# Editing an antibody Fv against a tick BEN domain-containing protein

The target was a BEN domain-containing protein from Ixodidae.

Target sequence: MQVHLGSDIHIPADKWQRLIDEPKDTLFVRKAAKAIWGLQNLYNRSITGTACRRYLYKGGGPGTSVKKALTPTKLQALKSAFEQHLEKYPSKVQNTKRRSNVNRYLADMLKVLKR

Starting Fv, numbered sequentially along each chain: VH: EVQLQESGPSLVKPSQTLSLTCSVTGDSGSRLYWSWIRKFPGNKLEYMGYIFYGGTTNYHPSLKSRISITRDTSKNQYYLQLNSVTTEDTATYYCASFLLDVWGAGTTVTVSS VL: DIVLTQSPATLSVTPGDSVSLSCRASQSVRDYLHWYQQKSHESPRLLIKYASTLESGIPSRFSGSGSGTDFTLSINSVETEDFGMYFCQQRLSAPWTFGGGTKLEIK

Predicted starting complex, target first:
Amino acid sequence: MQVHLGSDIHIPADKWQRLIDEPKDTLFVRKAAKAIWGLQNLYNRSITGTACRRYLYKGGGPGTSVKKALTPTKLQALKSAFEQHLEKYPSKVQNTKRRSNVNRYLADMLKVLKR
Amino acid sequence: EVQLQESGPSLVKPSQTLSLTCSVTGDSGSRLYWSWIRKFPGNKLEYMGYIFYGGTTNYHPSLKSRISITRDTSKNQYYLQLNSVTTEDTATYYCASFLLDVWGAGTTVTVSS
Amino acid sequence: DIVLTQSPATLSVTPGDSVSLSCRASQSVRDYLHWYQQKSHESPRLLIKYASTLESGIPSRFSGSGSGTDFTLSINSVETEDFGMYFCQQRLSAPWTFGGGTKLEIK
């Protein structure tokens, strides 16, 4: 059974239930990303897409390994889901600050992913 | 704080359409899904279906031919229609959040001639 | 459809007693089993989610256990406000279904 998150984004209903019952901001963002993209599709990604340079290479241009940006519609779906999370789990931290941390949580998760 | 209130007629004649409204207050518009549930005489609960904020629905298979759940996002209202009712549709009707952690007060509907 | 069978149908107890309510699923629902309380003239109230997680604001005398097909709601030292109906619900497989309920009543 699949649930719709908008913009043709679907995730398994059992994962969605667990996700919206997750009270911690960091775990919510990590679980949401895994559910929306899948672990395999998060490999070698960055939020904005960047070239990865080889600094050991001299005499020519940098060697590059290009990281693809996270899909904009999926990122929007995650941020919309985060709004429901904010409403369900109030915090002493202001919601504007909590929203500002979403990209950092995603970036941290993407850094830990490995082959 | 999210609050839900059901409204609509308390008496409907057989073969008519049952129409109910769920009014949602205290929600910033961030919640994506809303549910309808009914409780029959004898304490039997039935999950009727849900609606996504964008309009997509999912219905209980036994109701699929007769049920319609719709919305007006500008009013933060959600609607239940159940066509061709019989006395077996007599129940207390609730709207609720997707995971049923927040429920409306319920409205009792009797189907009788 | 996953059928949830609750037993006993009625449980008569004195305040201070400890009780256990059973919910059995016709097939595995993993831990996607939730418990609700409904008192007369009230809406259902979520007590336990995911078999064993206590909902915020629910007294610690309530607890849940089990996974797969066999689940238990326990009330340690029943209080007078605990009398009413108790329902289990599964949300793993559509359609989402409820058990028939257990009535907890004063002896």

All structures and binding effects here are model predictions, and experiments might show something different.

## Round 1: VL 34

Changing VL histidine 34 to leucine, in CDR-L1, was expected to reduce affinity. The histidine had only grazed target Gln17, and the variant could not be placed reliably. So light a contact did not explain the loss, and the starting design remained the parent.

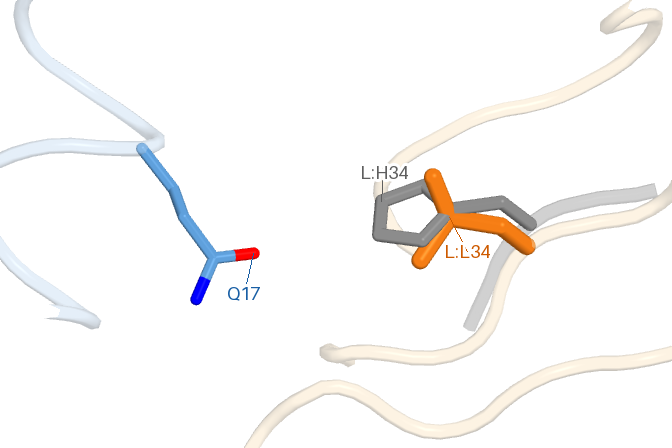
VL histidine 34 to leucine beside target Gln17, with the old side chain gray, the new one orange and target residues blue. Only one of the repeated predictions is pictured each time, with dashes for its possible hydrogen bonds; the text goes by what most predictions agree on, which may be fewer bonds.

## Round 2: VH 26 and VL 30

VH glycine 26 to arginine, together with VL arginine 30 to isoleucine, was predicted to destabilize the complex severely. In the parent, VH Gly26 brushed target Glu87, while VL Arg30 formed a salt bridge with target Asp14. No dependable pose emerged. Isoleucine cannot pair with a carboxylate, a plausible cost, though either edit could have contributed.

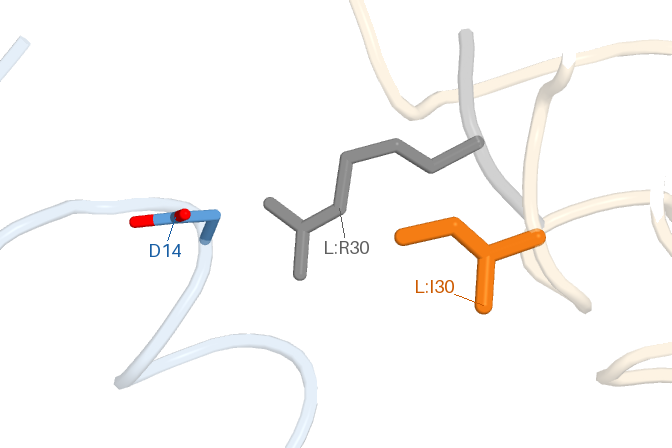
VL arginine 30 to isoleucine, with target Asp14.

## Round 3: VL 30

On its own, VL arginine 30 to histidine was expected to reduce affinity sharply, and the binding geometry became uncertain. Histidine is shorter than arginine and mostly neutral, so it would be a poor partner for target Asp14. Both replacements of this CDR-L1 residue were consistent with a need for a long, positive side chain.

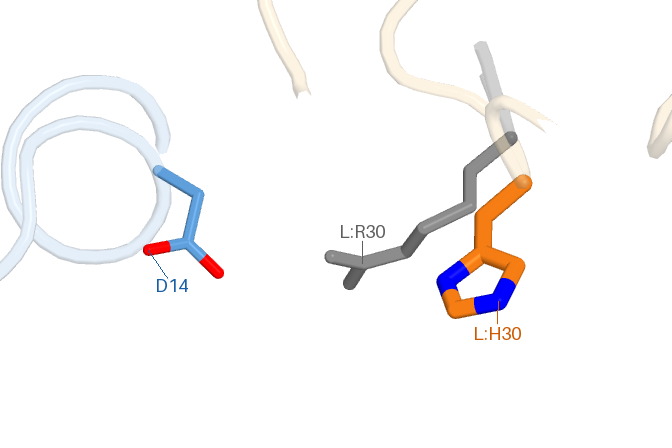
VL arginine 30 to histidine, with target Asp14.

## Round 4: VH 98 and VL 32

A large destabilization was predicted for VH phenylalanine 98 to methionine combined with VL tyrosine 32 to asparagine. VH Phe98, in CDR-H3, had packed against target Val3 and Trp16. VL Tyr32 had lain across target Asp14, Gln17 and Arg18, hydrogen bonding to the Asp14 backbone. The variant had no trustworthy pose, and with both rings removed together, their shares of the loss could not be separated.

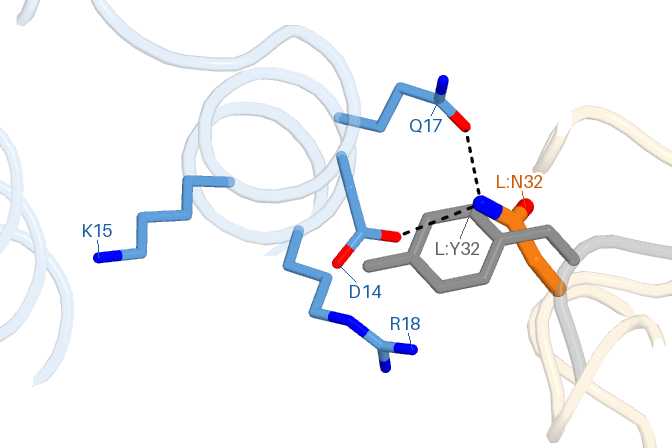
VL tyrosine 32 to asparagine, with target Asp14, Lys15, Gln17 and Arg18.

## Round 5: VH 98

VH phenylalanine 98 to isoleucine was expected to reduce affinity. Its new contacts could not be established, but hydrophobicity alone appeared insufficient. A short, branched side chain probably could not span target Val3 and Trp16 as the flat ring had.

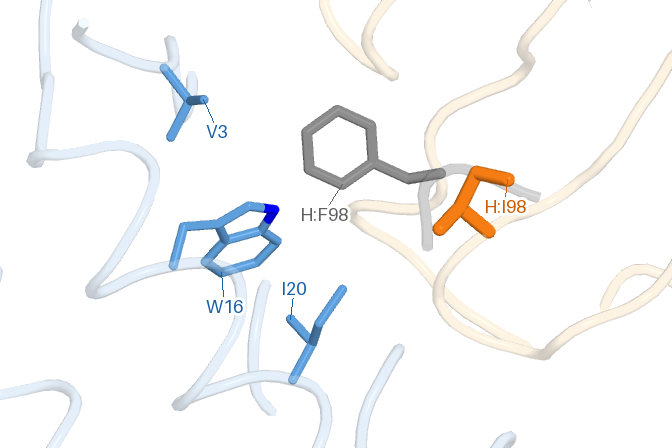
VH phenylalanine 98 to isoleucine, overlaid on the parent's pose, with target Val3, Trp16 and Ile20.

## Round 6: VL 32

VL tyrosine 32 to phenylalanine was expected to enhance affinity, and the variant became the parent. The ring still rested on target Asp14, Gln17 and Arg18, although the hydrogen bond to the Asp14 backbone was gone. VH Phe98 also gained packing against target Ile20. The ring thus seemed to be the useful part of VL 32. A hydroxyl must shed water to enter an interface, and its bond may not have repaid that cost.

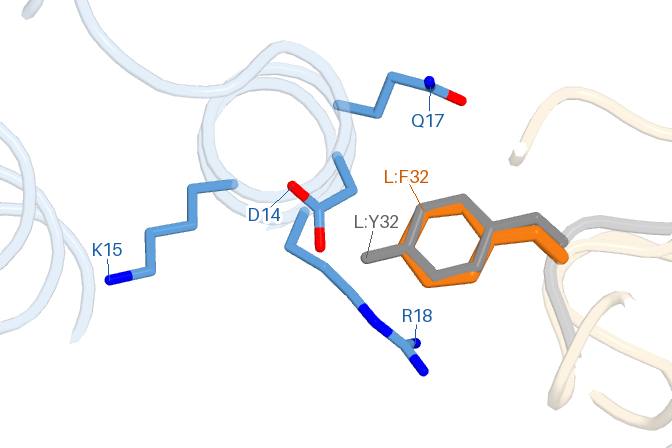
VL tyrosine 32 to phenylalanine, with target Asp14, Lys15, Gln17 and Arg18.

## Round 7: VH 28 and VH 99

Pairing VH serine 28 to aspartate with VH leucine 99 to isoleucine was predicted to destabilize the complex. VH Ser28 had hydrogen bonded to target Glu87, whereas aspartate made no lasting contact, perhaps through charge repulsion. VH Leu99 had packed on target Gln17 and Ile20; in a shifted pose, isoleucine merely skimmed target Lys88.

VH Arg31 picked up target Trp16, Ser80 and Gln84, but VH Ser30 lost its bond to target Glu87, and VH Leu32 lost its hold on target Trp16 and Gln84. Neither edit could be blamed alone, and the parent was retained.

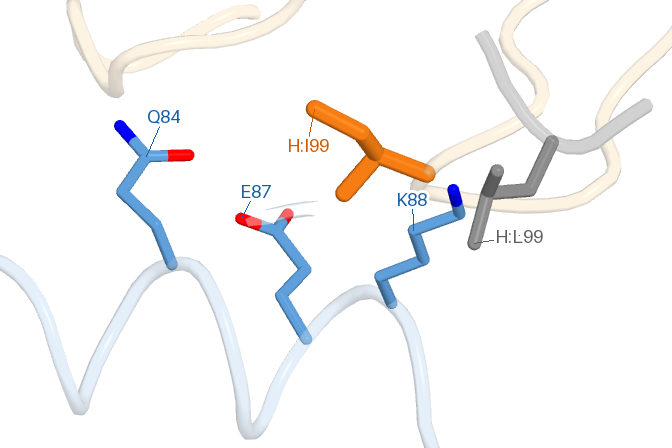
VH leucine 99 to isoleucine, with the parent overlaid on the new pose, beside target Gln84, Glu87 and Lys88.

## Round 8: VH 99

VH leucine 99 to asparagine, in CDR-H3, was predicted to stabilize the complex and was carried forward. Asparagine preserved the packing on target Gln17 and Ile20 while adding hydrogen bonds to the Gln17 backbone and to target Asp21. An amide of roughly leucine's size apparently suited this partly polar helix face.

Nearby, VH Phe98 and VL Arg91 gained packing on target Gln17, though VL Lys49 lost its salt bridge to target Asp21. VH Arg31 took over from VH Ser30 against target Gln84.

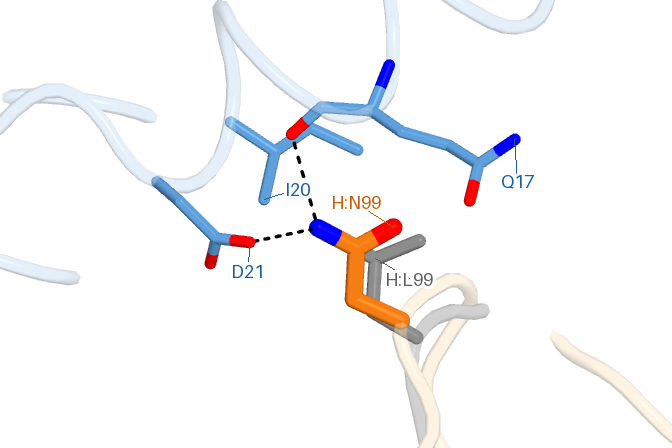
VH leucine 99 to asparagine, with target Gln17, Ile20 and Asp21.

## Round 9: VH 32

Affinity was expected to fall steeply with VH leucine 32 to histidine, in CDR-H1. The leucine had packed on target Trp16, its backbone hydrogen bonding to target Gln84. The variant's placement was unreliable, but a rigid, polar imidazole was probably a poor substitute at this hydrophobic contact.

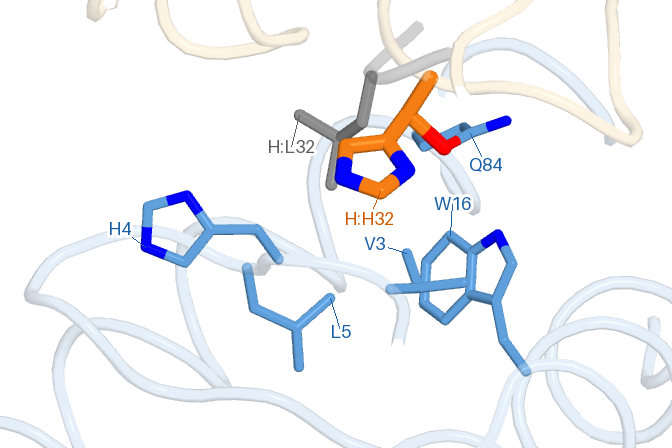
VH leucine 32 to histidine, with target Val3, His4, Leu5, Trp16 and Gln84.

## Round 10: VH 98

VH phenylalanine 98 to glycine was predicted to destabilize the complex greatly. By now the ring touched target Val3, Trp16, Gln17 and Ile20, linking a strand to a helix. No convincing pose was found without it. Glycine would leave a cavity and loosen CDR-H3, and together with the isoleucine result this argued for aromatic bulk.

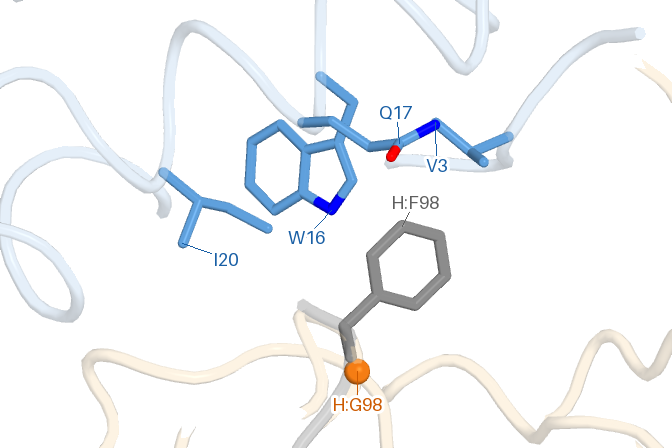
VH phenylalanine 98 to glycine, overlaid on the parent's pose, with target Val3, Trp16, Gln17 and Ile20.

## Round 11: VH 52 and VH 101

The combination of VH phenylalanine 52 to leucine and VH aspartate 101 to proline was expected to reduce affinity drastically. VH Phe52, in CDR-H2, had covered the target strand at His4, Leu5 and Gly6, and VH Asp101, in CDR-H3, had formed a salt bridge with target Lys88. The new arrangement was unresolved. Reduced packing, the missing charge or proline's backbone restriction could each have mattered.

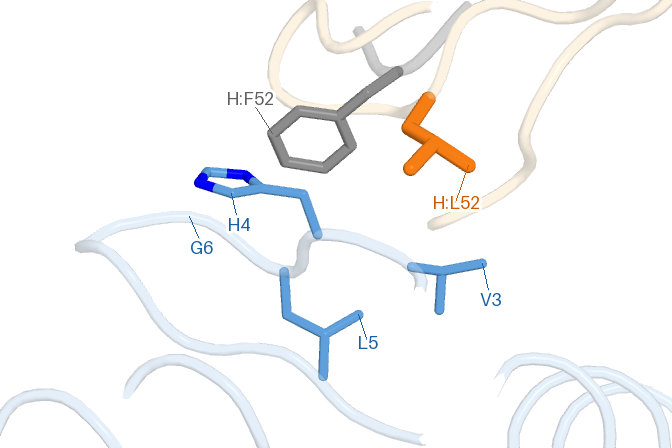
VH phenylalanine 52 to leucine, overlaid on the parent's pose, with target Val3, His4, Leu5 and Gly6.

## Round 12: VH 101

VH aspartate 101 to glutamine alone was predicted to be strongly destabilizing. The variant had no well-defined pose. Glutamine can hydrogen bond but carries no charge, which suggested that polarity could not replace the salt bridge to target Lys88.

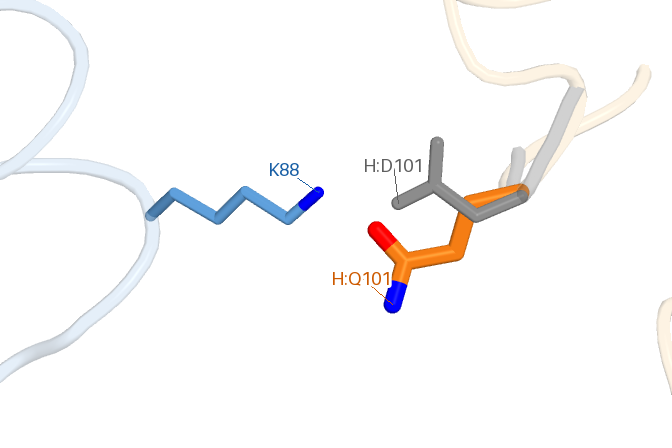
VH aspartate 101 to glutamine, overlaid on the parent's pose, with target Lys88.

## Round 13: VH 101

For VH aspartate 101 to serine, the expected reduction in affinity was large. Serine made no persistent target contact, leaving the bridge to Lys88 broken. Contacts appeared elsewhere, including VH Tyr50 with the target Gln2 backbone and VH Asn58 with target Met1, while VH Phe52 lost target Gly6 and VH Phe98 lost target Gln17. The gains apparently did not compensate, so the parent kept its aspartate.

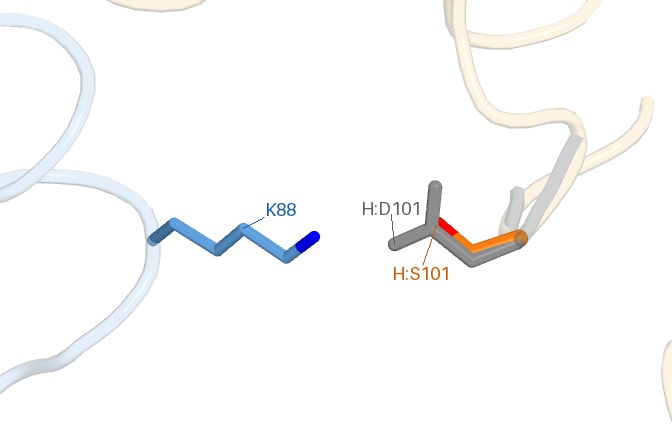
VH aspartate 101 to serine, with target Lys88.

## Round 14: VH 30

VH serine 30 to glycine, in CDR-H1, was expected to reduce affinity. Serine had packed on target Glu83 and hydrogen bonded to target Glu87; glycine offered only a backbone bond to Glu87. VH Gly29 gained a backbone bond to target Lys88, but VH Arg31 came close to that like charge, and VH Leu32 traded packing on target Trp16 for Gln84. The serine may have helped hold the loop in register.

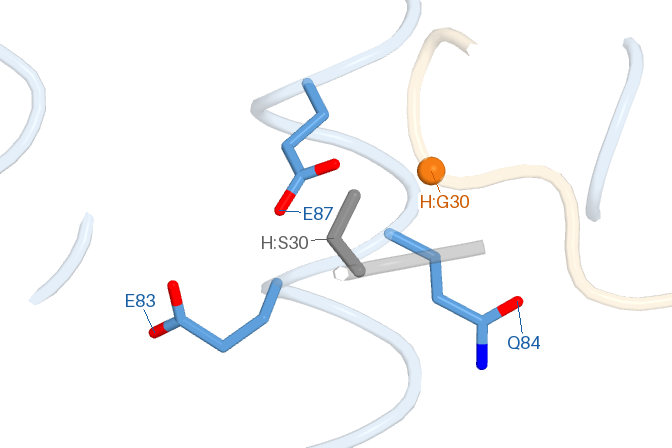
VH serine 30 to glycine, with target Glu83, Gln84 and Glu87.

## Round 15: VL 50

A major loss of complex stability was predicted for VL tyrosine 50 to alanine, in CDR-L2. The tyrosine had packed on target Arg18 and Asp21 and hydrogen bonded to both Asp21 and the Gln17 backbone. The variant's pose was in doubt, but a methyl group could hardly supply any of this. Whether the ring or the hydroxyl mattered more remained untested.

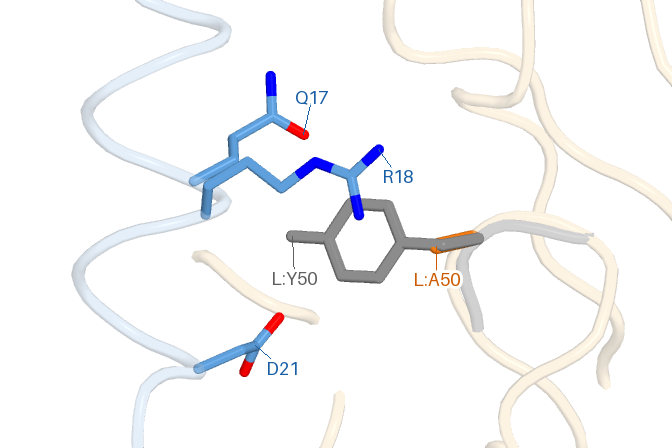
VL tyrosine 50 to alanine, overlaid on the parent's pose, with target Gln17, Arg18 and Asp21.

## Round 16: VH 31 and VH 50

Together, VH arginine 31 to tyrosine and VH tyrosine 50 to tryptophan were expected to enhance affinity, and both entered the parent. VH Arg31 had packed on target Gln84, and tyrosine extended that contact to Glu87, perhaps by laying a broad ring along the helix. VH Trp50 gave up the old packing on target Met1 and only lightly met Gln2 and Val3. VH Asp101 also came near the like charge of target Asp21. The contacts pointed toward VH Tyr31, but neither edit was tested alone.

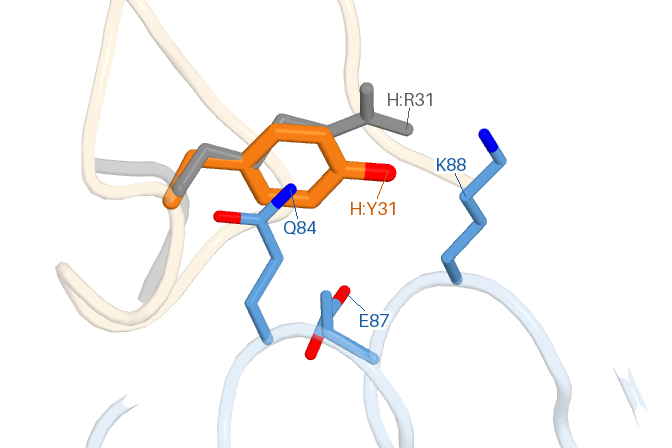
VH arginine 31 to tyrosine, with target Gln84, Glu87 and Lys88.

## Round 17: VH 101

VH aspartate 101 to tryptophan was expected to reduce affinity considerably, and the parent stood. Tryptophan packed on target Ile20, Asp21 and Lys88 and hydrogen bonded to Asp21, removing the like-charge pairing. However, the salt bridge to Lys88 disappeared, and VH Phe98 lost target Gln17. As with the other replacements here, the missing negative charge was the likeliest cost, even with more surface in contact.

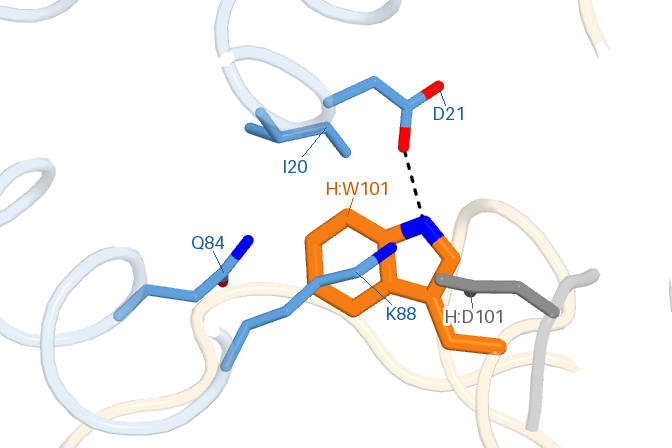
VH aspartate 101 to tryptophan, with target Ile20, Asp21, Gln84 and Lys88.

## The resulting design

The best design was the round 16 variant, carrying VL Phe32 with VH Tyr31, Trp50 and Asn99. It was predicted to form a far more stable complex than the starting Fv, with a confidently modelled interface.

Final sequence: VH: EVQLQESGPSLVKPSQTLSLTCSVTGDSGSYLYWSWIRKFPGNKLEYMGWIFYGGTTNYHPSLKSRISITRDTSKNQYYLQLNSVTTEDTATYYCASFNLDVWGAGTTVTVSS VL: DIVLTQSPATLSVTPGDSVSLSCRASQSVRDFLHWYQQKSHESPRLLIKYASTLESGIPSRFSGSGSGTDFTLSINSVETEDFGMYFCQQRLSAPWTFGGGTKLEIK

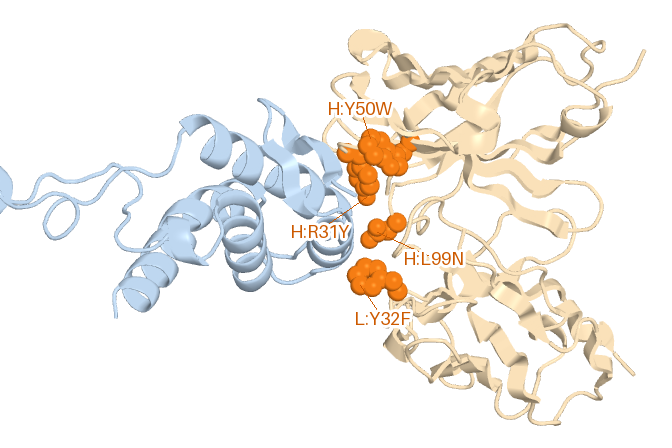
The whole final complex, with the target pale blue, the Fv pale orange and side chains differing from the start as orange spheres.

## What this target wants from a binder

The predictions favored hydrophobic packing around target Val3, Trp16 and Ile20, supplied by an aromatic ring at VH 98 and leucine at VH 32. VH Tyr33 and Phe52 covered the adjoining strand, although neither was tested alone.

Along the target helix from Asp14 to Asp21, they favored phenylalanine at VL 32, tyrosine at VL 50 and a small hydrogen-bonding amide at VH 99. On the helix bearing Glu83 to Lys88, serine at VH 30 was preferred to glycine, and tyrosine at VH 31 did well alongside tryptophan at VH 50. Complementary charges appeared essential at VL Arg30, facing target Asp14, and VH Asp101, facing target Lys88.

The edits to avoid, by these predictions, were those that neutralized either charge, shrank the interface rings, put histidine at VH 32 or replaced VL His34 with leucine. Extra packing did not make up for the lost salt bridge at VH 101.